Reshaping a nanobody against an HTH family transcriptional regulator

The starting design is a nanobody that sits against a helix-turn-helix (HTH) family transcriptional regulator, or possibly one domain of it, using all three CDR loops. Every structure and binding outcome here is a computational prediction, not a measurement.

Target sequence: MSAKKSFRPKILQTIRQANDNGDAAAAFYEDRRKWAEYLVAMPGLSDRAFRVGYWLSRRMNGDDKCCWYSVPGIAERMGKSERSIRYGIAELRERNVLIVIEEKGKQNCYFLHAPFM

Starting nanobody: QVQLVESVGGLVQPGDSLRLSCAASGPYASLATMAWFRQVPGKEREFVSHIIVVGYAEYADSVEGRFTISRDSAKRTVYLQMNTLAPEDTAAYYCAASEKYNQYYYLINAYDSWGQGTLVTVSS

Modelled complex:
């Protein structure tokens, strides 16, 4: 099992090296915009899931292309219960629009996903 | 429906390097993850490595530091660079893919599609 990682995932080190030019970052910001529109148009997506997803997406930048937060941390910053955040995240995962990397003892890492990405 | 085709493997000596590739084709929107597994005859297929859409990768402990997984910019081909090969790396190597990320990525049932396998032999 290679589940154990440093606080900052290896992917962030790899992405920063690969993103030494600006083209990859610009592509990410355009994909993030399209991702939000994709969720707006998604039938049956709850308002809760959309708000959680949008909040997370805005903490991602073109260099990292992800963000790290614990569920309690998201809950505190959004003024929501942890249960509400967990339900929102679970809905996004079920819809295959959010990838969540869970490592024991570390904050979750969140990535966007969509058919065009 | 997704078809995965691995490159030809090979016979190499201990310490050599070999690069495998696997090309995806067919009707799919986007593959969240692509992976490599391997199977020694008489044993179960075991996880080697996976990579998700943005390049995040995980490795089995036995290959970390020696093997590197990557994917092309079109996200249709995955590669496995195998350095410092040893006889214990001898196996059939299988490409796998899934449209959806599964946190149990090291299990065979996390993947929707599989390649035919390609043999890598490291002489002893």

Numbering is sequential along each chain, without an antibody scheme. CDR1 lies against target His113 and Pro115, CDR2 against target Ile11, Ile101 and Phe111, and CDR3 against target Glu94, Asn96, Ile99 and Ile101. Framework Glu64 forms a salt bridge with target Lys10. Each trial makes replacements in the parent sequence, the best nanobody so far, and is compared with it.

1. Nanobody Glu58 sits near the like-charged target Glu103, while Lys100 bonds to target Glu94 and touches Asn96. Would E58R+K100R give a stronger or weaker predicted binder? Stronger, and it becomes the parent sequence. In a shifted pose, Arg58 forms a salt bridge with Glu103, and Arg100 hydrogen-bonds to the target backbone at Arg93 and Glu94. Relieved repulsion and arginine's additional hydrogen-bond donors may both help.

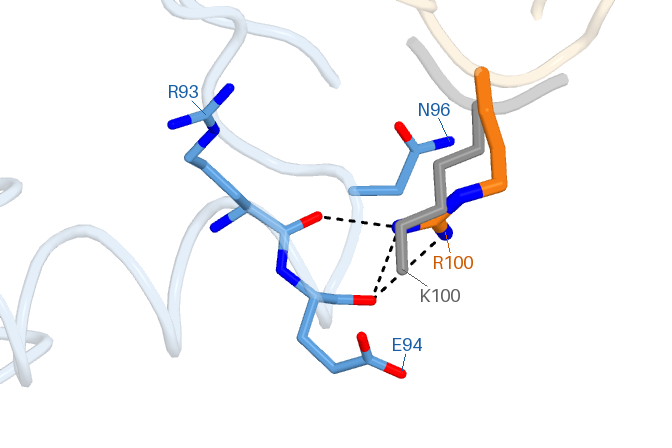
K100R beside target Arg93, Glu94 and Asn96, with the old side chain gray, the new one orange and target residues blue. The close-ups each come from a single predicted structure, whose polar contacts are dashed; the text counts only contacts that most of the models share.

2. Ile52 has no steady partner, Arg58 pairs with target Glu103, and Tyr101 rests on target Ile99 and Ile101. Is I52V+R58L+Y101S a predicted upgrade or downgrade? A large downgrade, with no reliable pose. Serine probably cannot cover the two isoleucines as a ring does, though the other replacements may contribute.

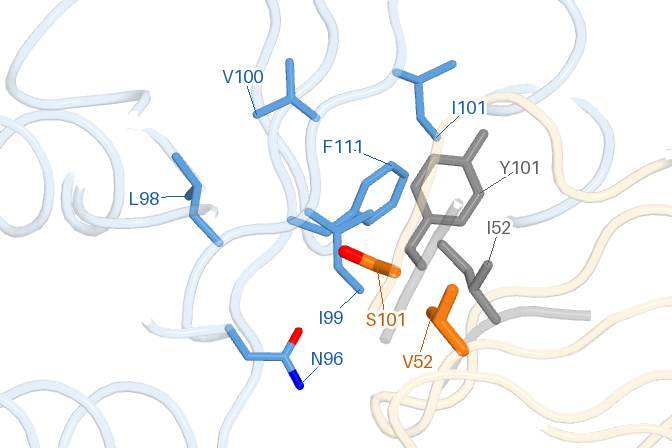
Y101S and I52V near target Ile99, Ile101 and Phe111.

3. Ala32 touches target His113, Val54 grazes target Lys65, and Arg58 retains its salt bridge. Is A32Y+V54K+R58F predicted to outperform the parent sequence? No, it falls far short and finds no convincing placement. Tyrosine may crowd His113, and the new lysine may repel Lys65.

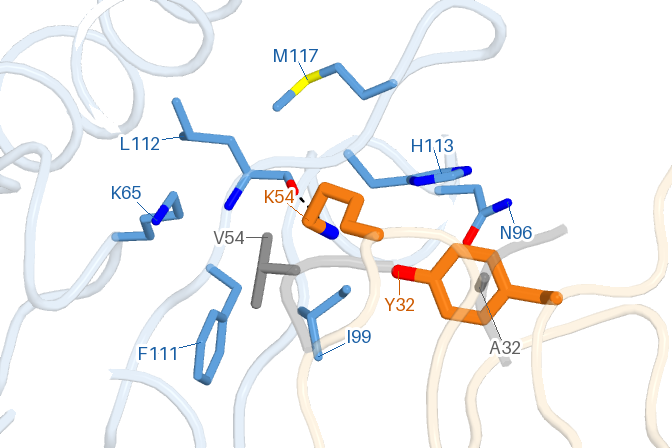
V54K and A32Y near target Lys65, Phe111 and His113.

4. Tyr28 lacks a steady contact, Ala29 touches target Pro115, and Glu99 bonds through its backbone to target Asn96. Does Y28I+A29L+E99G favour or disfavour modelled binding? It strongly disfavours it. The pose moves, but Ile28 and Leu29 both meet Pro115 and Gly99 keeps the bond. These contacts leave the loss unexplained.

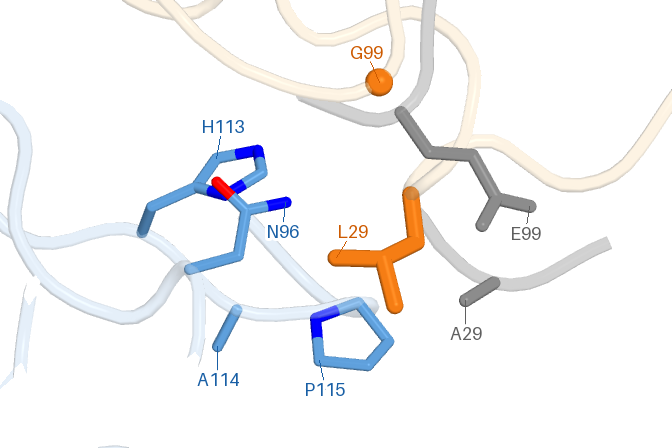
E99G and A29L near target Asn96 and Pro115.

5. Ala32 lies against target His113, and Val53 brushes target Ile99 and Leu112. Is A32E+V53R a stronger or weaker predicted binder than the parent sequence? Much weaker, with no dependable pose. Long, charged side chains plausibly fit poorly on this partly hydrophobic surface.

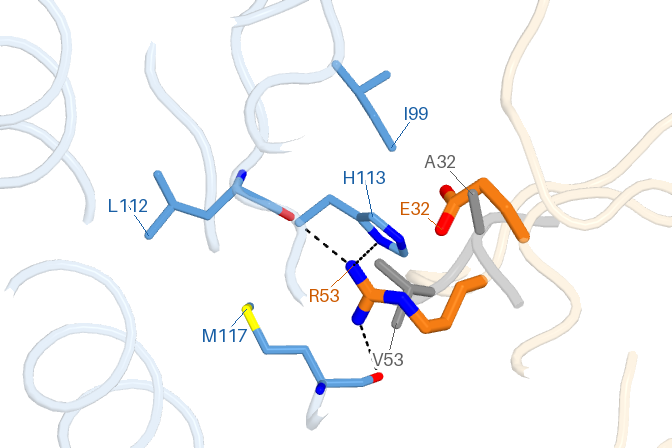
V53R and A32E near target Ile99, Leu112 and His113.

6. Leu31 grazes target His113, Val53 grazes target Ile99 and Leu112, and Tyr104 has no steady partner. Would L31I+V53S+Y104D strengthen or weaken predicted binding? Strengthen it, and all three replacements carry forward. Their own contacts hardly change, but the pose shifts and nanobody Ser30 gains a hydrogen bond to His113. The benefit may therefore be indirect.

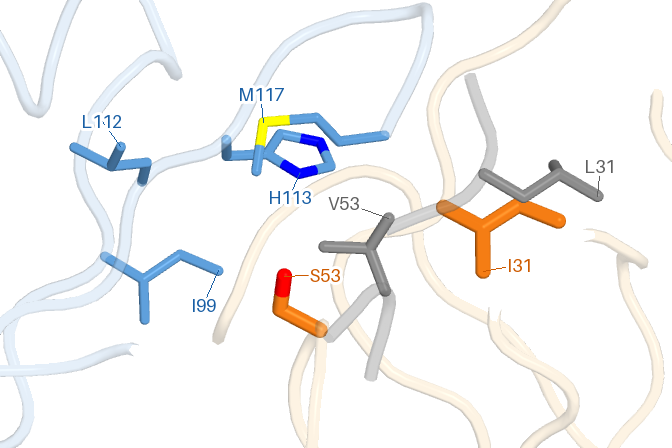
V53S and L31I near target Ile99, Leu112 and His113.

7. Val54 now packs against target Lys65, Arg58 meets target Pro9 and Glu103, and Gln103 bonds to the backbone of target Glu102. Is V54Y+R58A+Q103N a predicted upgrade or downgrade? An upgrade, and the new parent sequence. Tyr54 spans target Phe28, Lys65 and Met117 and hydrogen-bonds to Asp31, suggesting a site suited to a ring with a polar tip. Asn103 adds a bond to Glu102's side chain. Nanobody Tyr56 trades target Ile101 and Glu103 for Cys66 and the Asp64 backbone. Ala58 gives up the salt bridge, which appears dispensable in this combination.

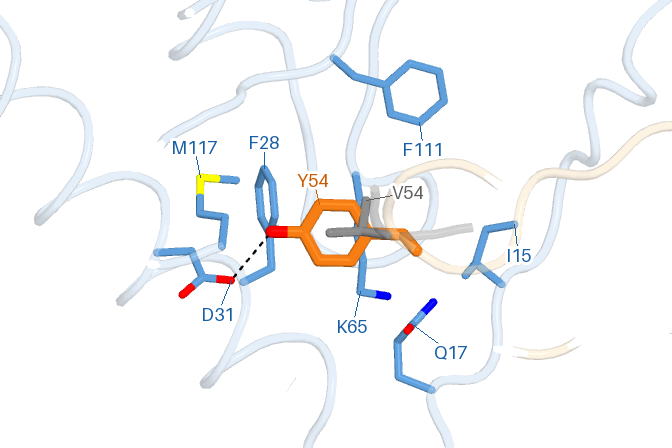
V54Y among target Phe28, Asp31, Lys65 and Met117.

8. Ile31 brushes target His113, Tyr105 rests on target Phe7 and Pro9, and Leu107 has no steady contact. Is I31K+Y105I+L107E expected to beat the parent sequence? No, it does far worse. Lys31 bonds to the backbone of target Pro115, Glu107 finds no partner, and Ile105 merely grazes target Ile101. The shifted nanobody also loses its Ser30 and Ala32 contacts with His113, so weakened holds at both sites may be responsible.

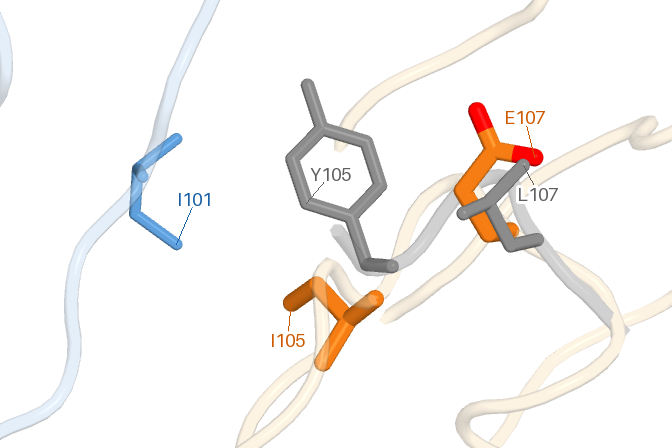
Y105I and L107E with target Ile101, the old binder overlaid on the new pose.

9. Ser30 engages target His113 and Pro115, Tyr101 covers target Ile99 and Ile101, and Tyr105 covers target Phe7 and Pro9. Does S30Y+Y101R+Y105F favour or disfavour predicted binding? It heavily disfavours it, and no trustworthy pose emerges. Crowding at position 30 or losing the ring at 101 could explain this; the mild change at 105 cannot be judged separately.

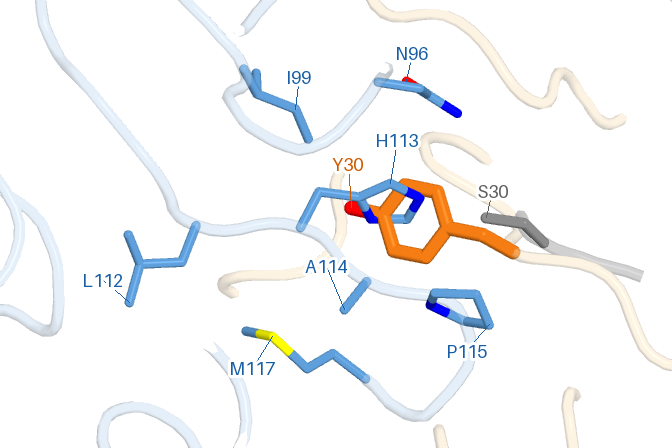
S30Y near target His113 and Pro115, the variant overlaid on the earlier design's pose.

10. Tyr54 touches target Phe28, Asp31, Lys65 and Met117, Ala58 skims target Phe7, Pro9 and Lys10, and Arg100 grips target Arg93, Glu94 and Asn96. Is Y54V+A58R+R100K a stronger or weaker modelled binder? Weaker. The pose shifts, Val54 keeps only Lys65, and Lys100 loses the Arg93 bond. Salt bridges return at 58 and 100 but apparently do not compensate.

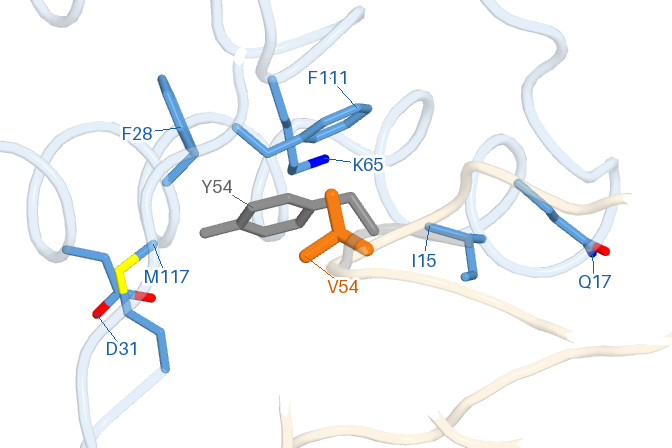
Y54V near target Phe28, Asp31, Lys65 and Met117.

11. Gly55 has no steady partner, Glu99 makes its backbone bond to target Asn96, and Tyr105 lies on target Phe7 and Pro9. Would G55Y+E99K+Y105I make predicted binding stronger or weaker? Far weaker. Lys99 keeps the bond, but Ile105 loses contact. In the altered pose, Tyr55 reaches target Ala18 and Lys65, while nanobody Tyr54 leaves Phe28, Asp31 and Lys65. The added ring may displace its neighbour.

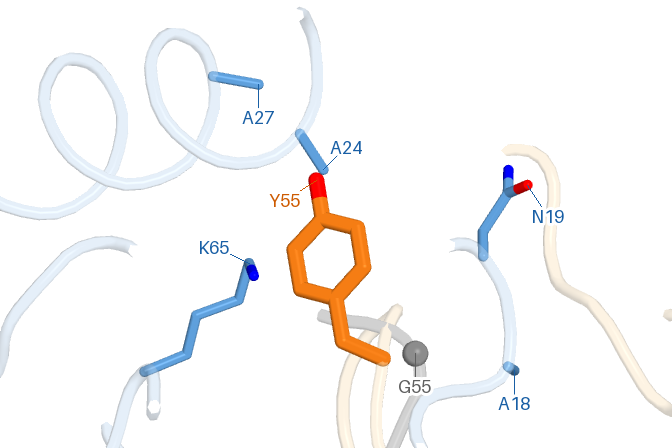
G55Y near target Ala18 and Lys65, the old binder overlaid on the new pose.

12. Tyr54 occupies its site by target Phe28 and Asp31, and Asn103 bonds to target Glu102. Is Y54I+N103H a predicted upgrade or downgrade? A downgrade. After a shift, Ile54 packs against target Lys65, Phe111 and Met117 but misses Phe28 and Asp31, and His103 switches to target Arg8. Hydrophobic bulk alone may not replace tyrosine's reach and hydroxyl, though losing Glu102 could also matter.

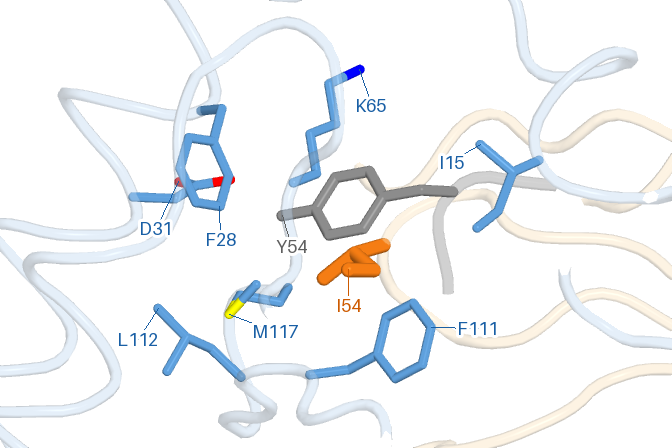
Y54I near target Phe28, Asp31, Lys65, Phe111 and Met117.

13. Tyr59 brushes target Lys10, Tyr101 covers target Ile99 and Ile101, and Asn103 holds target Glu102. Is Y59W+Y101K+N103R predicted to outperform the parent sequence? No, it is far behind, without a credible pose. Losing the ring at 101 is again a suspect, although all three replacements could disturb the fit.

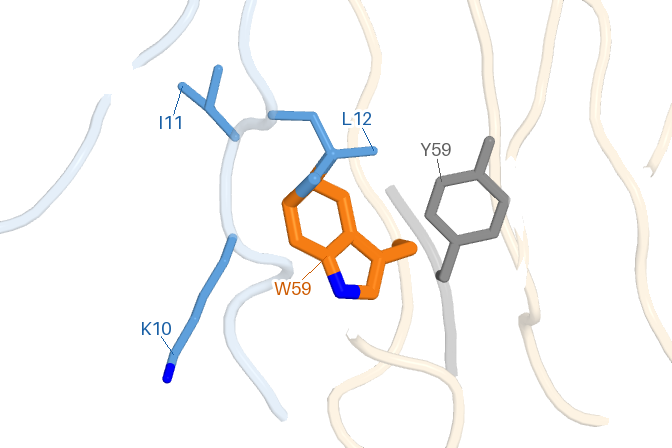
Y59W near target Lys10, Ile11 and Leu12.

14. Ser53 lightly touches target Ile99, Phe111 and Leu112, Tyr54 reaches target Phe28 and Asp31, and Arg100 bonds to target Arg93 and Glu94. Does S53V+Y54V+R100K favour or disfavour computed binding? It sharply disfavours it. Val53 only grazes Leu112, Val54 only grazes target Lys65, and Lys100 misses Arg93. Nanobody Tyr56 also leaves target Asp64 and Cys66. Unlike in trial 10, no salt bridge at 58 offsets these losses, which may explain the steeper fall.

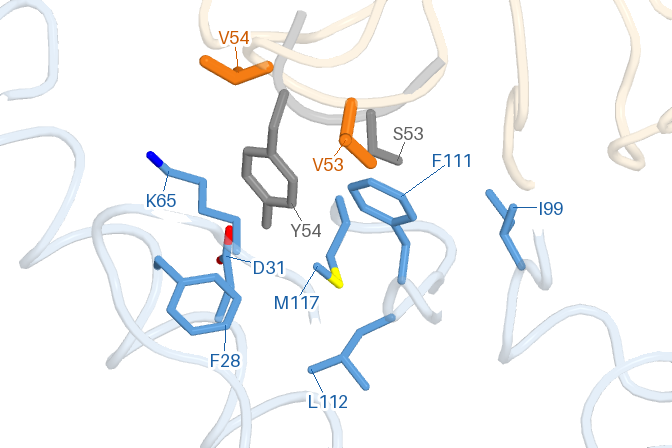
Y54V and S53V near target Phe28, Lys65, Ile99 and Leu112.

15. Tyr54 again meets target Phe28 and Asp31, while Glu99 and Arg100 hold target Arg93, Glu94 and Asn96 between them. Is Y54V+E99R+R100K predicted to bind more strongly or more weakly? More weakly. Val54 packs only against target Phe111, Arg99 preserves the Asn96 bond, and Lys100 forms a salt bridge with Glu94. The shifted pose lets nanobody Ser53 bond to target His113, seemingly too little to replace what Tyr54 and Arg100 supply.

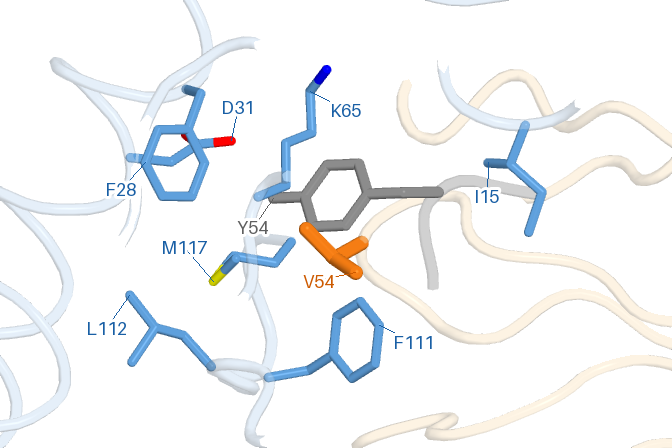
Y54V near target Phe28, Asp31 and Phe111.

16. Ser53 skims target Ile99, Phe111 and Leu112, and Tyr101 packs against target Ile99 and Ile101. Would S53N+Y101R give a stronger or weaker predicted binder? A much weaker one. Asn53 bonds to target His113 and the Leu112 backbone, and Arg101 still touches both isoleucines, but the pose moves and nanobody Asn103 loses its bond to the backbone of target Glu102. A flexible, charged chain probably suits this hydrophobic patch less well than a ring.

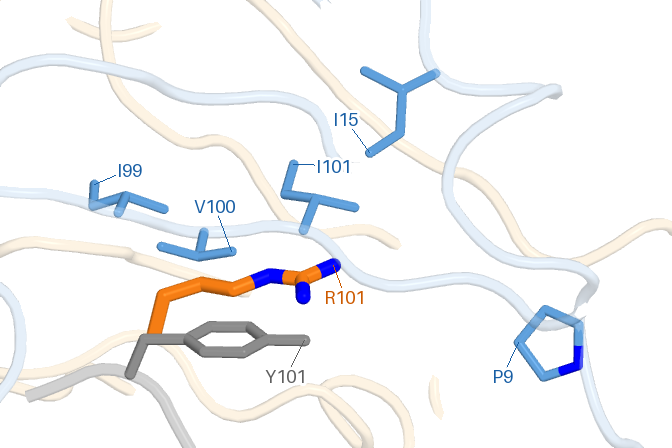
Y101R near target Ile99, Val100 and Ile101.

17. Ile31 grazes target His113, Glu99 bonds to target Asn96, and Tyr105 rests on target Phe7 and Pro9. Is I31L+E99Q+Y105K a predicted upgrade or downgrade? A downgrade. Leu31 and Gln99 keep their predecessors' contacts, but Lys105 has no steady partner, and the shift takes nanobody Tyr56 off target Asp64 and Cys66. Lost aromatic packing at 105 is the likeliest cause.

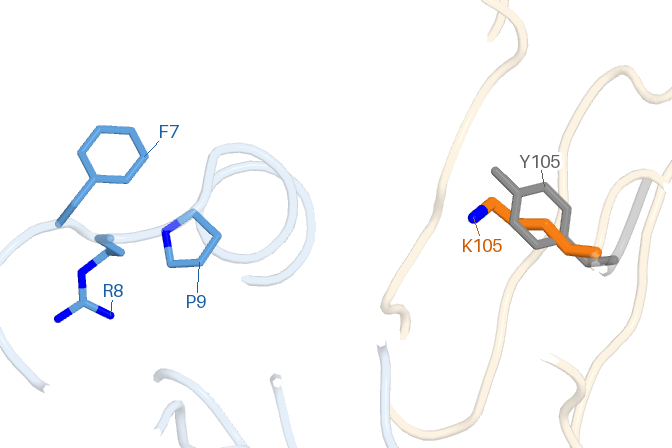
Y105K near target Phe7, Arg8 and Pro9.

The best design is that of trial 7, carrying L31I+V53S+V54Y+E58A+K100R+Q103N+Y104D relative to the start. It is predicted to bind far better than the starting nanobody, with a confidently modelled interface.

Final nanobody: QVQLVESVGGLVQPGDSLRLSCAASGPYASIATMAWFRQVPGKEREFVSHIISYGYAAYADSVEGRFTISRDSAKRTVYLQMNTLAPEDTAAYYCAASERYNNDYYLINAYDSWGQGTLVTVSS

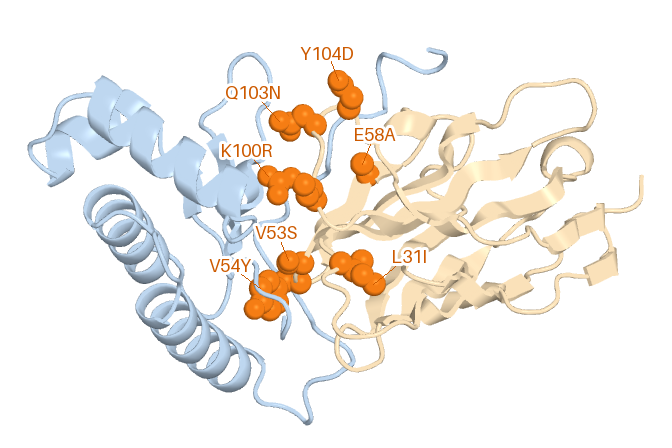
The final complex, with the target pale blue, the binder pale orange and side chains that differ from the start as orange spheres.

Because every trial combines replacements, the preferences at single positions remain inferences. The predictions favour tyrosines on the target's hydrophobic patches: Tyr54 on Phe28, Lys65 and Met117 with a hydrogen bond to Asp31, Tyr101 on Ile99 and Ile101, and Tyr105 on Phe7 and Pro9. Nanobody Ile52 and Tyr56 add packing around target Phe111. They also favour hydrogen bonding from Arg100 to the target's Arg93 and Glu94 backbone, from Asn103 to target Glu102, and from the backbone at position 99 to target Asn96. Small residues seem to suit nanobody positions 30, 32, 53 and 55, with Ser30 bonding to target His113.

The predictions argue against removing the rings at 54, 101 or 105, and against bulk or charge at the small positions. An acid at 58, facing target Glu103, also looks best avoided, although a salt bridge there is not required.